Researcher: The target is an EthD domain-containing protein: MKHLCVVLTEPTQGKAAEFDSYYENVHLDEVLATTGWESAQRFVLTDQNGQKYPLPYLALYEIEAPAPSVVIRKMNDTRAKRPQSESLNRRPAAVWVFSATGPKHRRKADPG

The starting design is a 68-residue minibinder: MKYTKESVDNFIKFISRRIKAGELTEKQLKKKIAALRKIVKKDLPKLRKQFEKEFDKLKKLFEEKQKQ

Backbone model:
């Protein structure tokens, strides 16, 4: 069963460059190494339509697990194994877990 | 937050696995080593020379993987 862990964050004031380097080069790997999750990718909010969301950075983790409770337990059990950087502002940071409700839909390449 | 020798060793082991799996570009590896070097300098300064040897092993492993 596929799940997504969605983490919205912002840098600590005045530490945006340190935040970017830490998150990209260290933190994603720390999460994957400690959890065994499949993949991680960072995104930045560049546009929005509709209700405004306040945090500019997304870390998206793809997870294969038999149930959402396994994902949450693994996240909680491994949190202490990851040192936290001062460059990440923890106060507004938020974490959600989403579970797949159906198969992935794909667009096949046009016959050409 | 403070890194330990064990936490840096575990990170290096994980990066080795990613190199062997063909998951990293040379640019990505260089940036990860640079970030680890800063961490070691800040939190583990007495081990800096030892970890420089480990970083060299990572670079060598990457080069060997590229020949395959």
């Amino acid at each position: 069963m596929k799940h997504l862990c969605v983490v919205l964050t912002e840098p600590t004031q005045g530490k945006a460059a340190e935040f970017d380097s830490y998150y990209e080069n260290v933190h994603l790997d720390e999460v994957l190494a400690t959890t065994g999750w499949e993949s991680a990718q960072r995104f930045v909010l560049t546009d929005q339509n509709g209700q405004k969301y306040p945090l500019p950075y997304l870390a998206l983790y793809e997870i294969e697990a038999p149930a959402p409770s396994v994902v949450i337990r693994k996240m909680n059990d491994t949190r202490a194994k990851r040192p936290q950087s001062e460059s990440l502002n923890r106060r507004p940071a938020a974490v959600w877990v989403f579970s797949a409700t159906g198969p992935k839909h794909r667009r096949k390449a046009d016959p050409g | 937050m403070k890194y330990t020798k064990e936490s840096v060793d575990n990170f290096i082991k994980f990066i080795s696995r990613r190199i062997k799996a063909g998951e990293l570009t040379e640019k990505q590896l260089k940036k990860k080593i640079a970030a680890l070097r800063k961490i070691v300098k800040k939190d583990l300064p007495k081990l800096r020379k030892q970890f420089e040897k480990e970083f060299d092993k990572l670079k060598k492993l990457f080069e060997e993987k590229q020949k395959q």

Where do they meet?

Modeller: Mainly along a helical stretch of the target. The binder's first helix lays Phe11, Phe14 and Ile15 across target Val26, Asp29, Glu30, Leu32 and Ala33. Binder Arg18 and Lys32 form salt bridges with target Asp29, while binder Tyr3 hydrogen-bonds to target Glu30 and rests against Pro83 in a target loop. Every structure and effect on binding here comes from computation, not experiment.

Researcher: Does the M1S/K2I variant bind less or more avidly than the starting design?

Modeller: More avidly, by prediction, so it becomes the working design. Binder Met1 lies against target Pro83 and Gln84, whereas Ser1 only grazes that loop. Binder position 2 brushes target Pro83 either way. These contacts don't explain the gain.

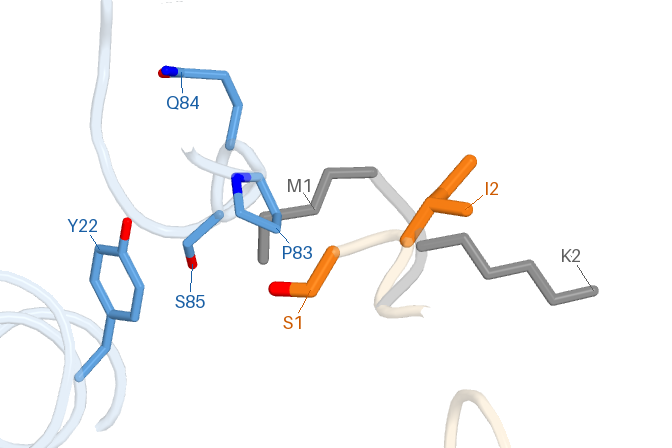
M1S/K2I near target Tyr22, Pro83, Gln84 and Ser85, with old side chains gray, new ones orange and target residues blue. Dashes in these pictures mark polar contacts in a single prediction; the discussion ignores those that don't recur across predictions.

Researcher: Is binding preserved when I2A/F11Y is added?

Modeller: No, it is predicted to fall sharply. Binder Tyr11 gains a hydrogen bond to target Glu30 but loses phenylalanine's packing against Val26 and Asp29, and binder Ile15 loosens from Asp29 too. Binder Ala2 still skims target Pro83. The new bond may not repay the cost of burying a hydroxyl.

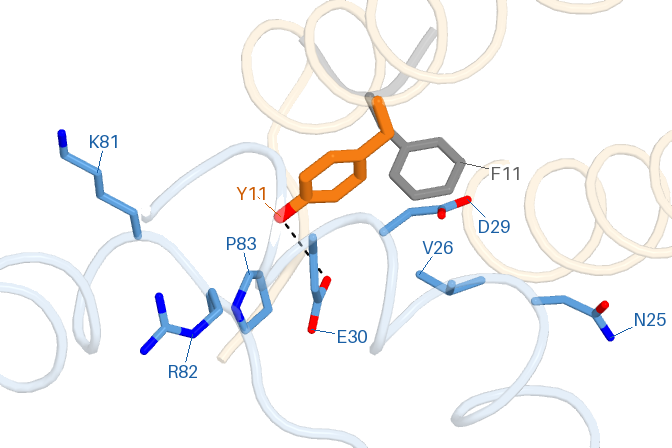
F11Y beside target Val26, Asp29 and Glu30.

Researcher: True or false: relative to the working design, R18M/K31A would favor binding.

Modeller: False; it is expected to disfavor binding strongly, and no reliable pose emerges. Methionine cannot replace binder Arg18's salt bridge to target Asp29, and alanine shortens binder Lys31, which lightly touches target Asn25. Neither mutation is isolated, so this doesn't show that the bridge is needed.

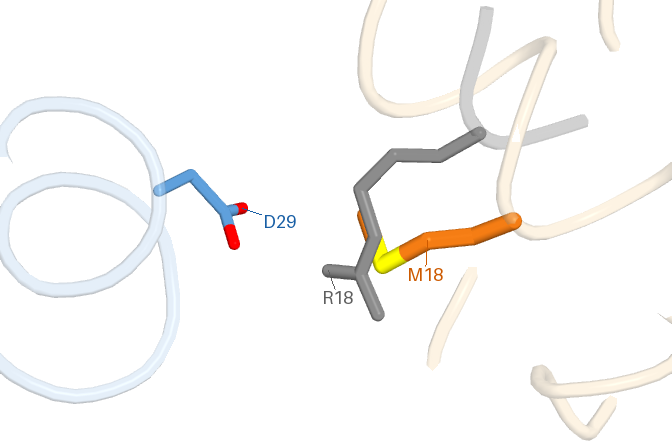
R18M beside target Asp29.

Researcher: If F11I/F14V were the only difference from the working design, would binding remain the same?

Modeller: No, predicted binding increases, and both mutations carry forward. Binder Val14 keeps phenylalanine's contacts with target Asp29, Leu32 and Ala33. Binder Ile11 packs only against target Glu30, and binder Ile15 eases off Asp29. Meanwhile binder Tyr3 reaches target Val26, and binder Lys32 hydrogen-bonds to the backbone of target Glu24. Smaller side chains may let the helices settle together better.

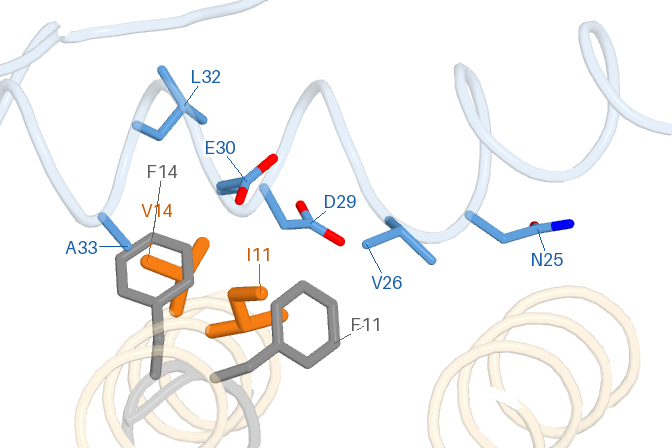
F11I/F14V facing target Val26, Asp29, Glu30, Leu32 and Ala33.

Researcher: Does S16A/R18E make that design bind less or more avidly?

Modeller: More avidly in the model, and both mutations stay. Binder position 16 has no steady target contact before or after. Binder Glu18 replaces a salt bridge with a like charge near target Asp29, and binder Lys32 loses its backbone hydrogen bond, so the contacts don't account for the improvement. Alanine may help by stabilizing the first helix.

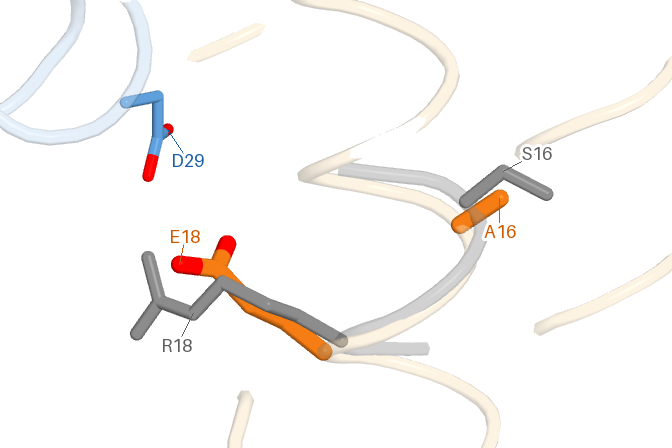
S16A/R18E, with target Asp29.

Researcher: Is binding preserved in the I11H/I15Y variant?

Modeller: No, computed binding is greatly reduced, with no dependable pose. In the working design, binder Ile11 sits against target Glu30 and binder Ile15 just reaches target Asp29. Two more polar rings may fit poorly between the helices.

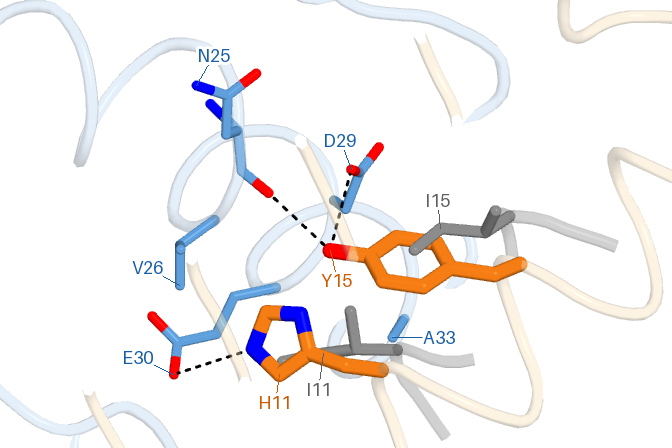
I11H/I15Y near target Val26, Asp29 and Glu30.

Researcher: True or false: Y3W/V14R would favor binding.

Modeller: False; predicted binding is far weaker, and the binder's placement is uncertain. Tryptophan lacks the hydroxyl that binder Tyr3 offers target Glu30. Arginine puts a long, charged chain where binder Val14 meets target Leu32 and Ala33, which may be costly even with acidic Asp29 alongside.

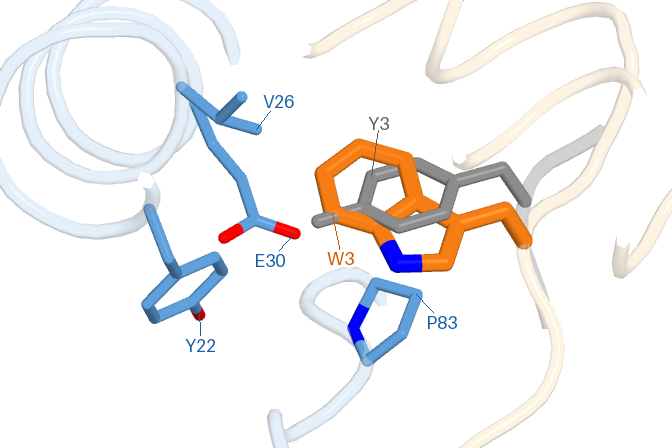
Y3W among target Tyr22, Val26, Glu30 and Pro83.

Researcher: With Y3T/E18R as the only difference, would binding stay the same?

Modeller: No, it is expected to decrease greatly. Binder Arg18 regains its salt bridge to target Asp29, but binder Thr3 meets target Lys81 instead of Val26, Glu30 and Pro83. The pose shifts: binder Ser7 takes up target Glu30 and Pro83, binder Ile11 gains target Asp29, and binder Val14 loses target Leu32. The new contacts apparently cannot replace the tyrosine's.

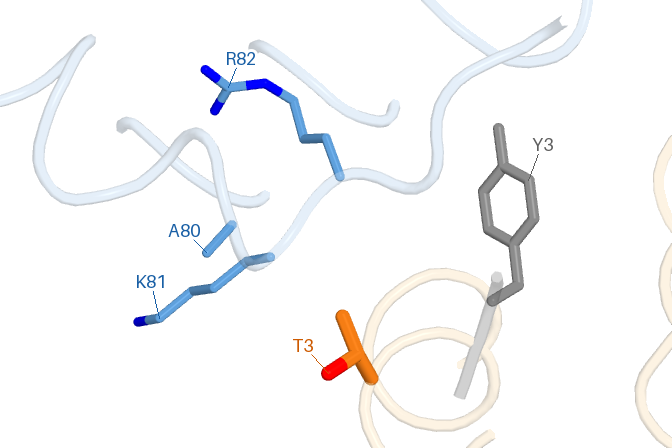
Y3T near target Ala80, Lys81 and Arg82, with the old binder laid onto the new pose.

Researcher: Does I11M/V14F bind less or more avidly than the working design?

Modeller: Far less avidly, by prediction, and without a trustworthy pose. Flexible methionine replaces binder Ile11 against target Glu30, and a ring returns to the spot facing target Leu32 and Ala33. The starting binder accommodates Phe14, so the trouble may lie with methionine or the combination.

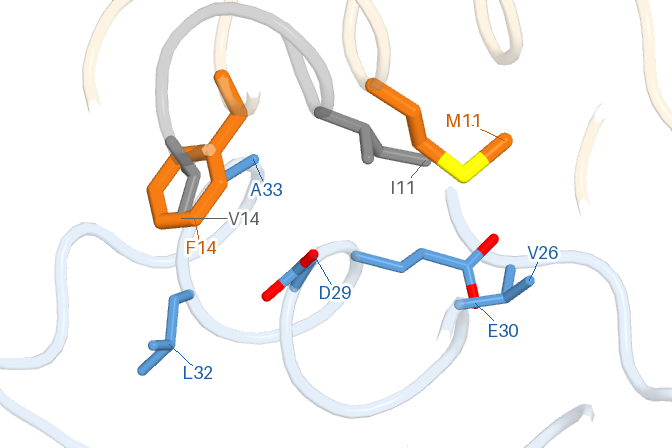
I11M/V14F facing target Asp29, Glu30, Leu32 and Ala33.

Researcher: Does binding hold up with I11F/E18D?

Modeller: No, modelled binding drops steeply, and the pose is unresolved. Binder position 11 regains its original bulk by target Glu30, while binder Asp18 keeps the negative charge on a shorter chain. Phenylalanine may suit the altered helix less well, or aspartate, a poorer helix former, may weaken it.

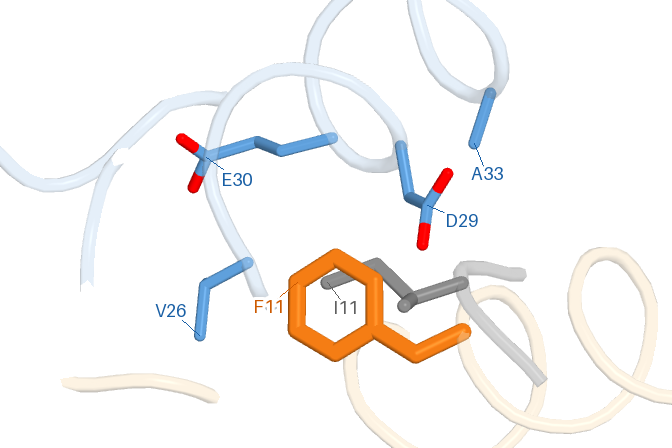
I11F beside target Val26, Asp29, Glu30 and Ala33.

Researcher: True or false: N10D/V14P would favor binding.

Modeller: False; it is predicted to disfavor binding heavily, leaving no convincing pose. Binder Asn10 only grazes target Ala33, but aspartate adds negative charge near an acidic surface. Proline at binder position 14 removes a backbone hydrogen-bond donor and probably distorts the helix just where it meets the target.

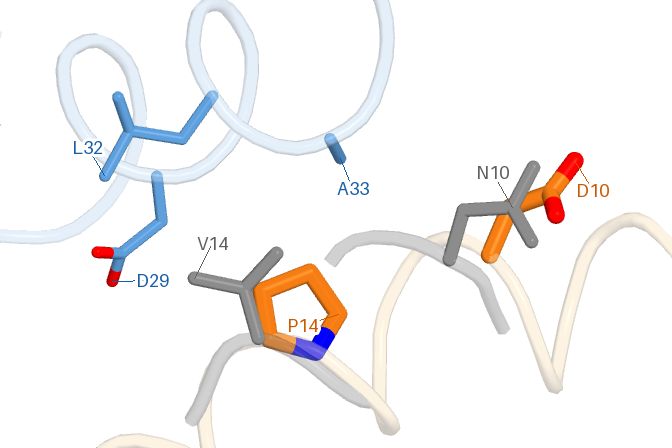
N10D/V14P near target Asp29, Leu32 and Ala33, with the variant laid onto the earlier design's pose.

Researcher: If a step changed only I11L/K32R, would binding remain the same?

Modeller: No, computed binding decreases greatly. Yet binder Leu11 keeps target Glu30 and adds Asp29, and binder Arg32 retains lysine's packing against target Asn25 and its salt bridge to Asp29. The contacts leave the loss unexplained: similar chemistry and similar partners need not mean a similar outcome.

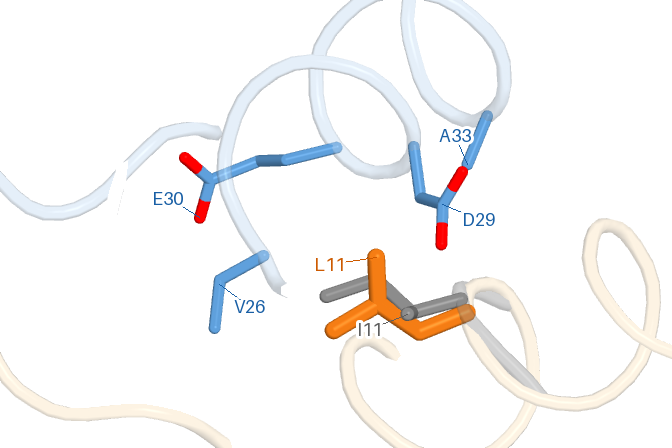
I11L beside target Val26, Asp29, Glu30 and Ala33.

Researcher: Would S1G/Y3A bind less or more avidly?

Modeller: Much less avidly, the model predicts. Binder Gly1 gains a backbone-to-backbone hydrogen bond with target Gln84, and binder Ile11 adds target Asp29. However, binder Ala3 hardly reaches target Pro83 and loses Val26 and Glu30. Removing the tyrosine's ring and hydroxyl likely outweighs those gains.

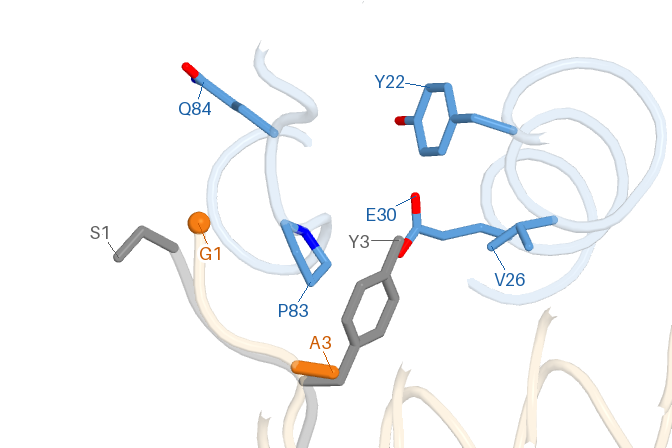
S1G/Y3A near target Val26, Glu30, Pro83 and Gln84.

Researcher: Is binding preserved with Y3L/E18G?

Modeller: No, predicted binding is reduced, though less severely than in the previous step. Binder Leu3 holds target Pro83 but gives up Val26 and Glu30. Binder Gly18 makes no lasting contact, and binder Ile11 picks up target Asp29. Leucine may supply part of the ring's packing, although glycine's effect cannot be separated.

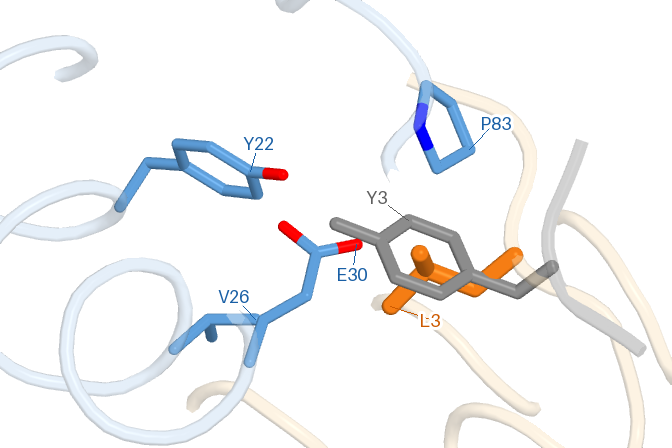
Y3L among target Tyr22, Val26, Glu30 and Pro83.

Researcher: True or false: I11T/K32Y would favor binding.

Modeller: False; expected binding is far poorer, with no settled pose. Threonine offers target Glu30 less nonpolar surface than binder Ile11 does, and tyrosine cannot reproduce binder Lys32's salt bridge to target Asp29. Either could be responsible.

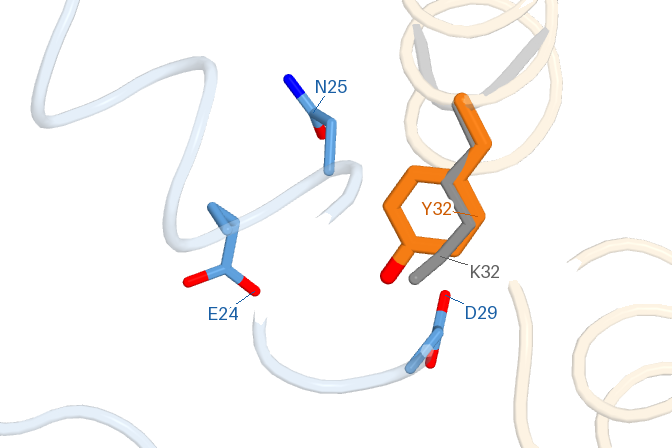
K32Y near target Glu24, Asn25 and Asp29, with the variant laid onto the earlier design's pose.

Researcher: If I2Y/K31R were the only difference, would binding remain the same?

Modeller: Yes, it is predicted to stay about the same, and the working design is unchanged. Before and after, binder position 2 only brushes target Pro83, as binder position 31 does target Asn25. Their place at the rim may explain why these replacements are tolerated.

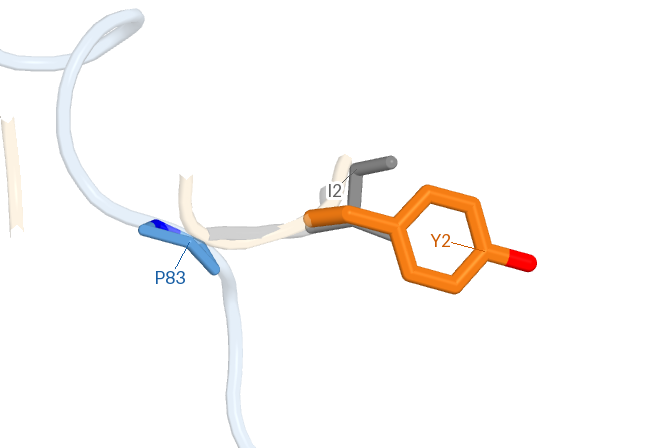
I2Y beside target Pro83.

Researcher: Does the I11E/E18A variant bind less or more avidly?

Modeller: Far less avidly in the prediction, which cannot place the binder reliably. Binder Ala18 removes a like charge near target Asp29, but binder Glu11 introduces one where isoleucine lies directly against target Glu30. Repulsion in the middle of the interface is a plausible cause.

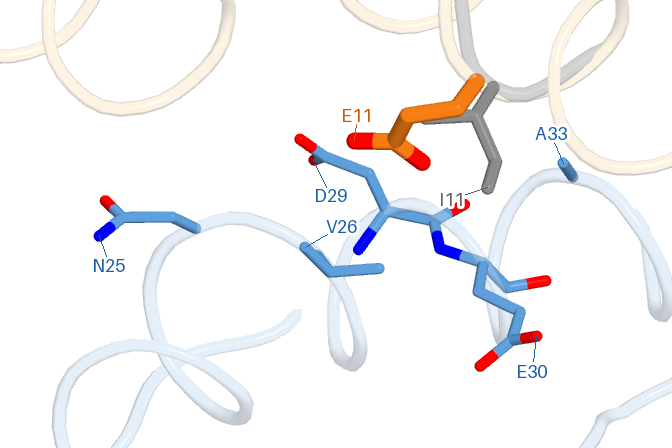
I11E near target Val26, Asp29 and Glu30, with the variant laid onto the earlier design's pose.

Researcher: Which design is best overall?

Modeller: The one carrying M1S/K2I/F11I/F14V/S16A/R18E. It is predicted to bind far better than the start, with a confidently modelled interface. Its sequence is: SIYTKESVDNIIKVIAREIKAGELTEKQLKKKIAALRKIVKKDLPKLRKQFEKEFDKLKKLFEEKQKQ

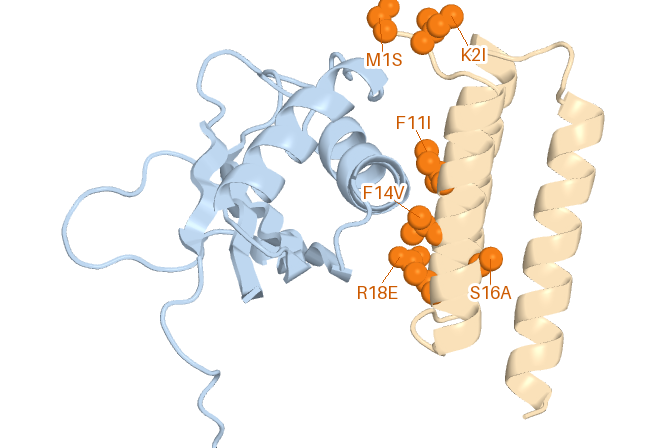
The whole final complex, with the target pale blue, the binder pale orange and side chains that differ from the start as orange spheres.

Researcher: What does this target want from a binder?

Modeller: The predictions favor tyrosine at binder position 3, its ring against target Val26, Glu30 and Pro83, with a hydrogen bond to Glu30. On the first helix they favor compact, branched, nonpolar side chains: binder Ile11 against target Glu30, and binder Val14 against target Asp29, Leu32 and Ala33. From the second helix, binder Lys32 lies along target Asn25 and pairs with Asp29, while binder Ile39, never varied, covers target Val26. A second salt bridge to Asp29, from binder position 18, appears dispensable.

Because the mutations come in pairs, each preference is an inference. With that limit, the predictions argue against replacing binder Tyr3 or Lys32, putting arginine or proline at position 14, or exchanging Ile11 for anything polar, charged or aromatic. Even leucine and methionine there appear only in variants predicted to bind far worse.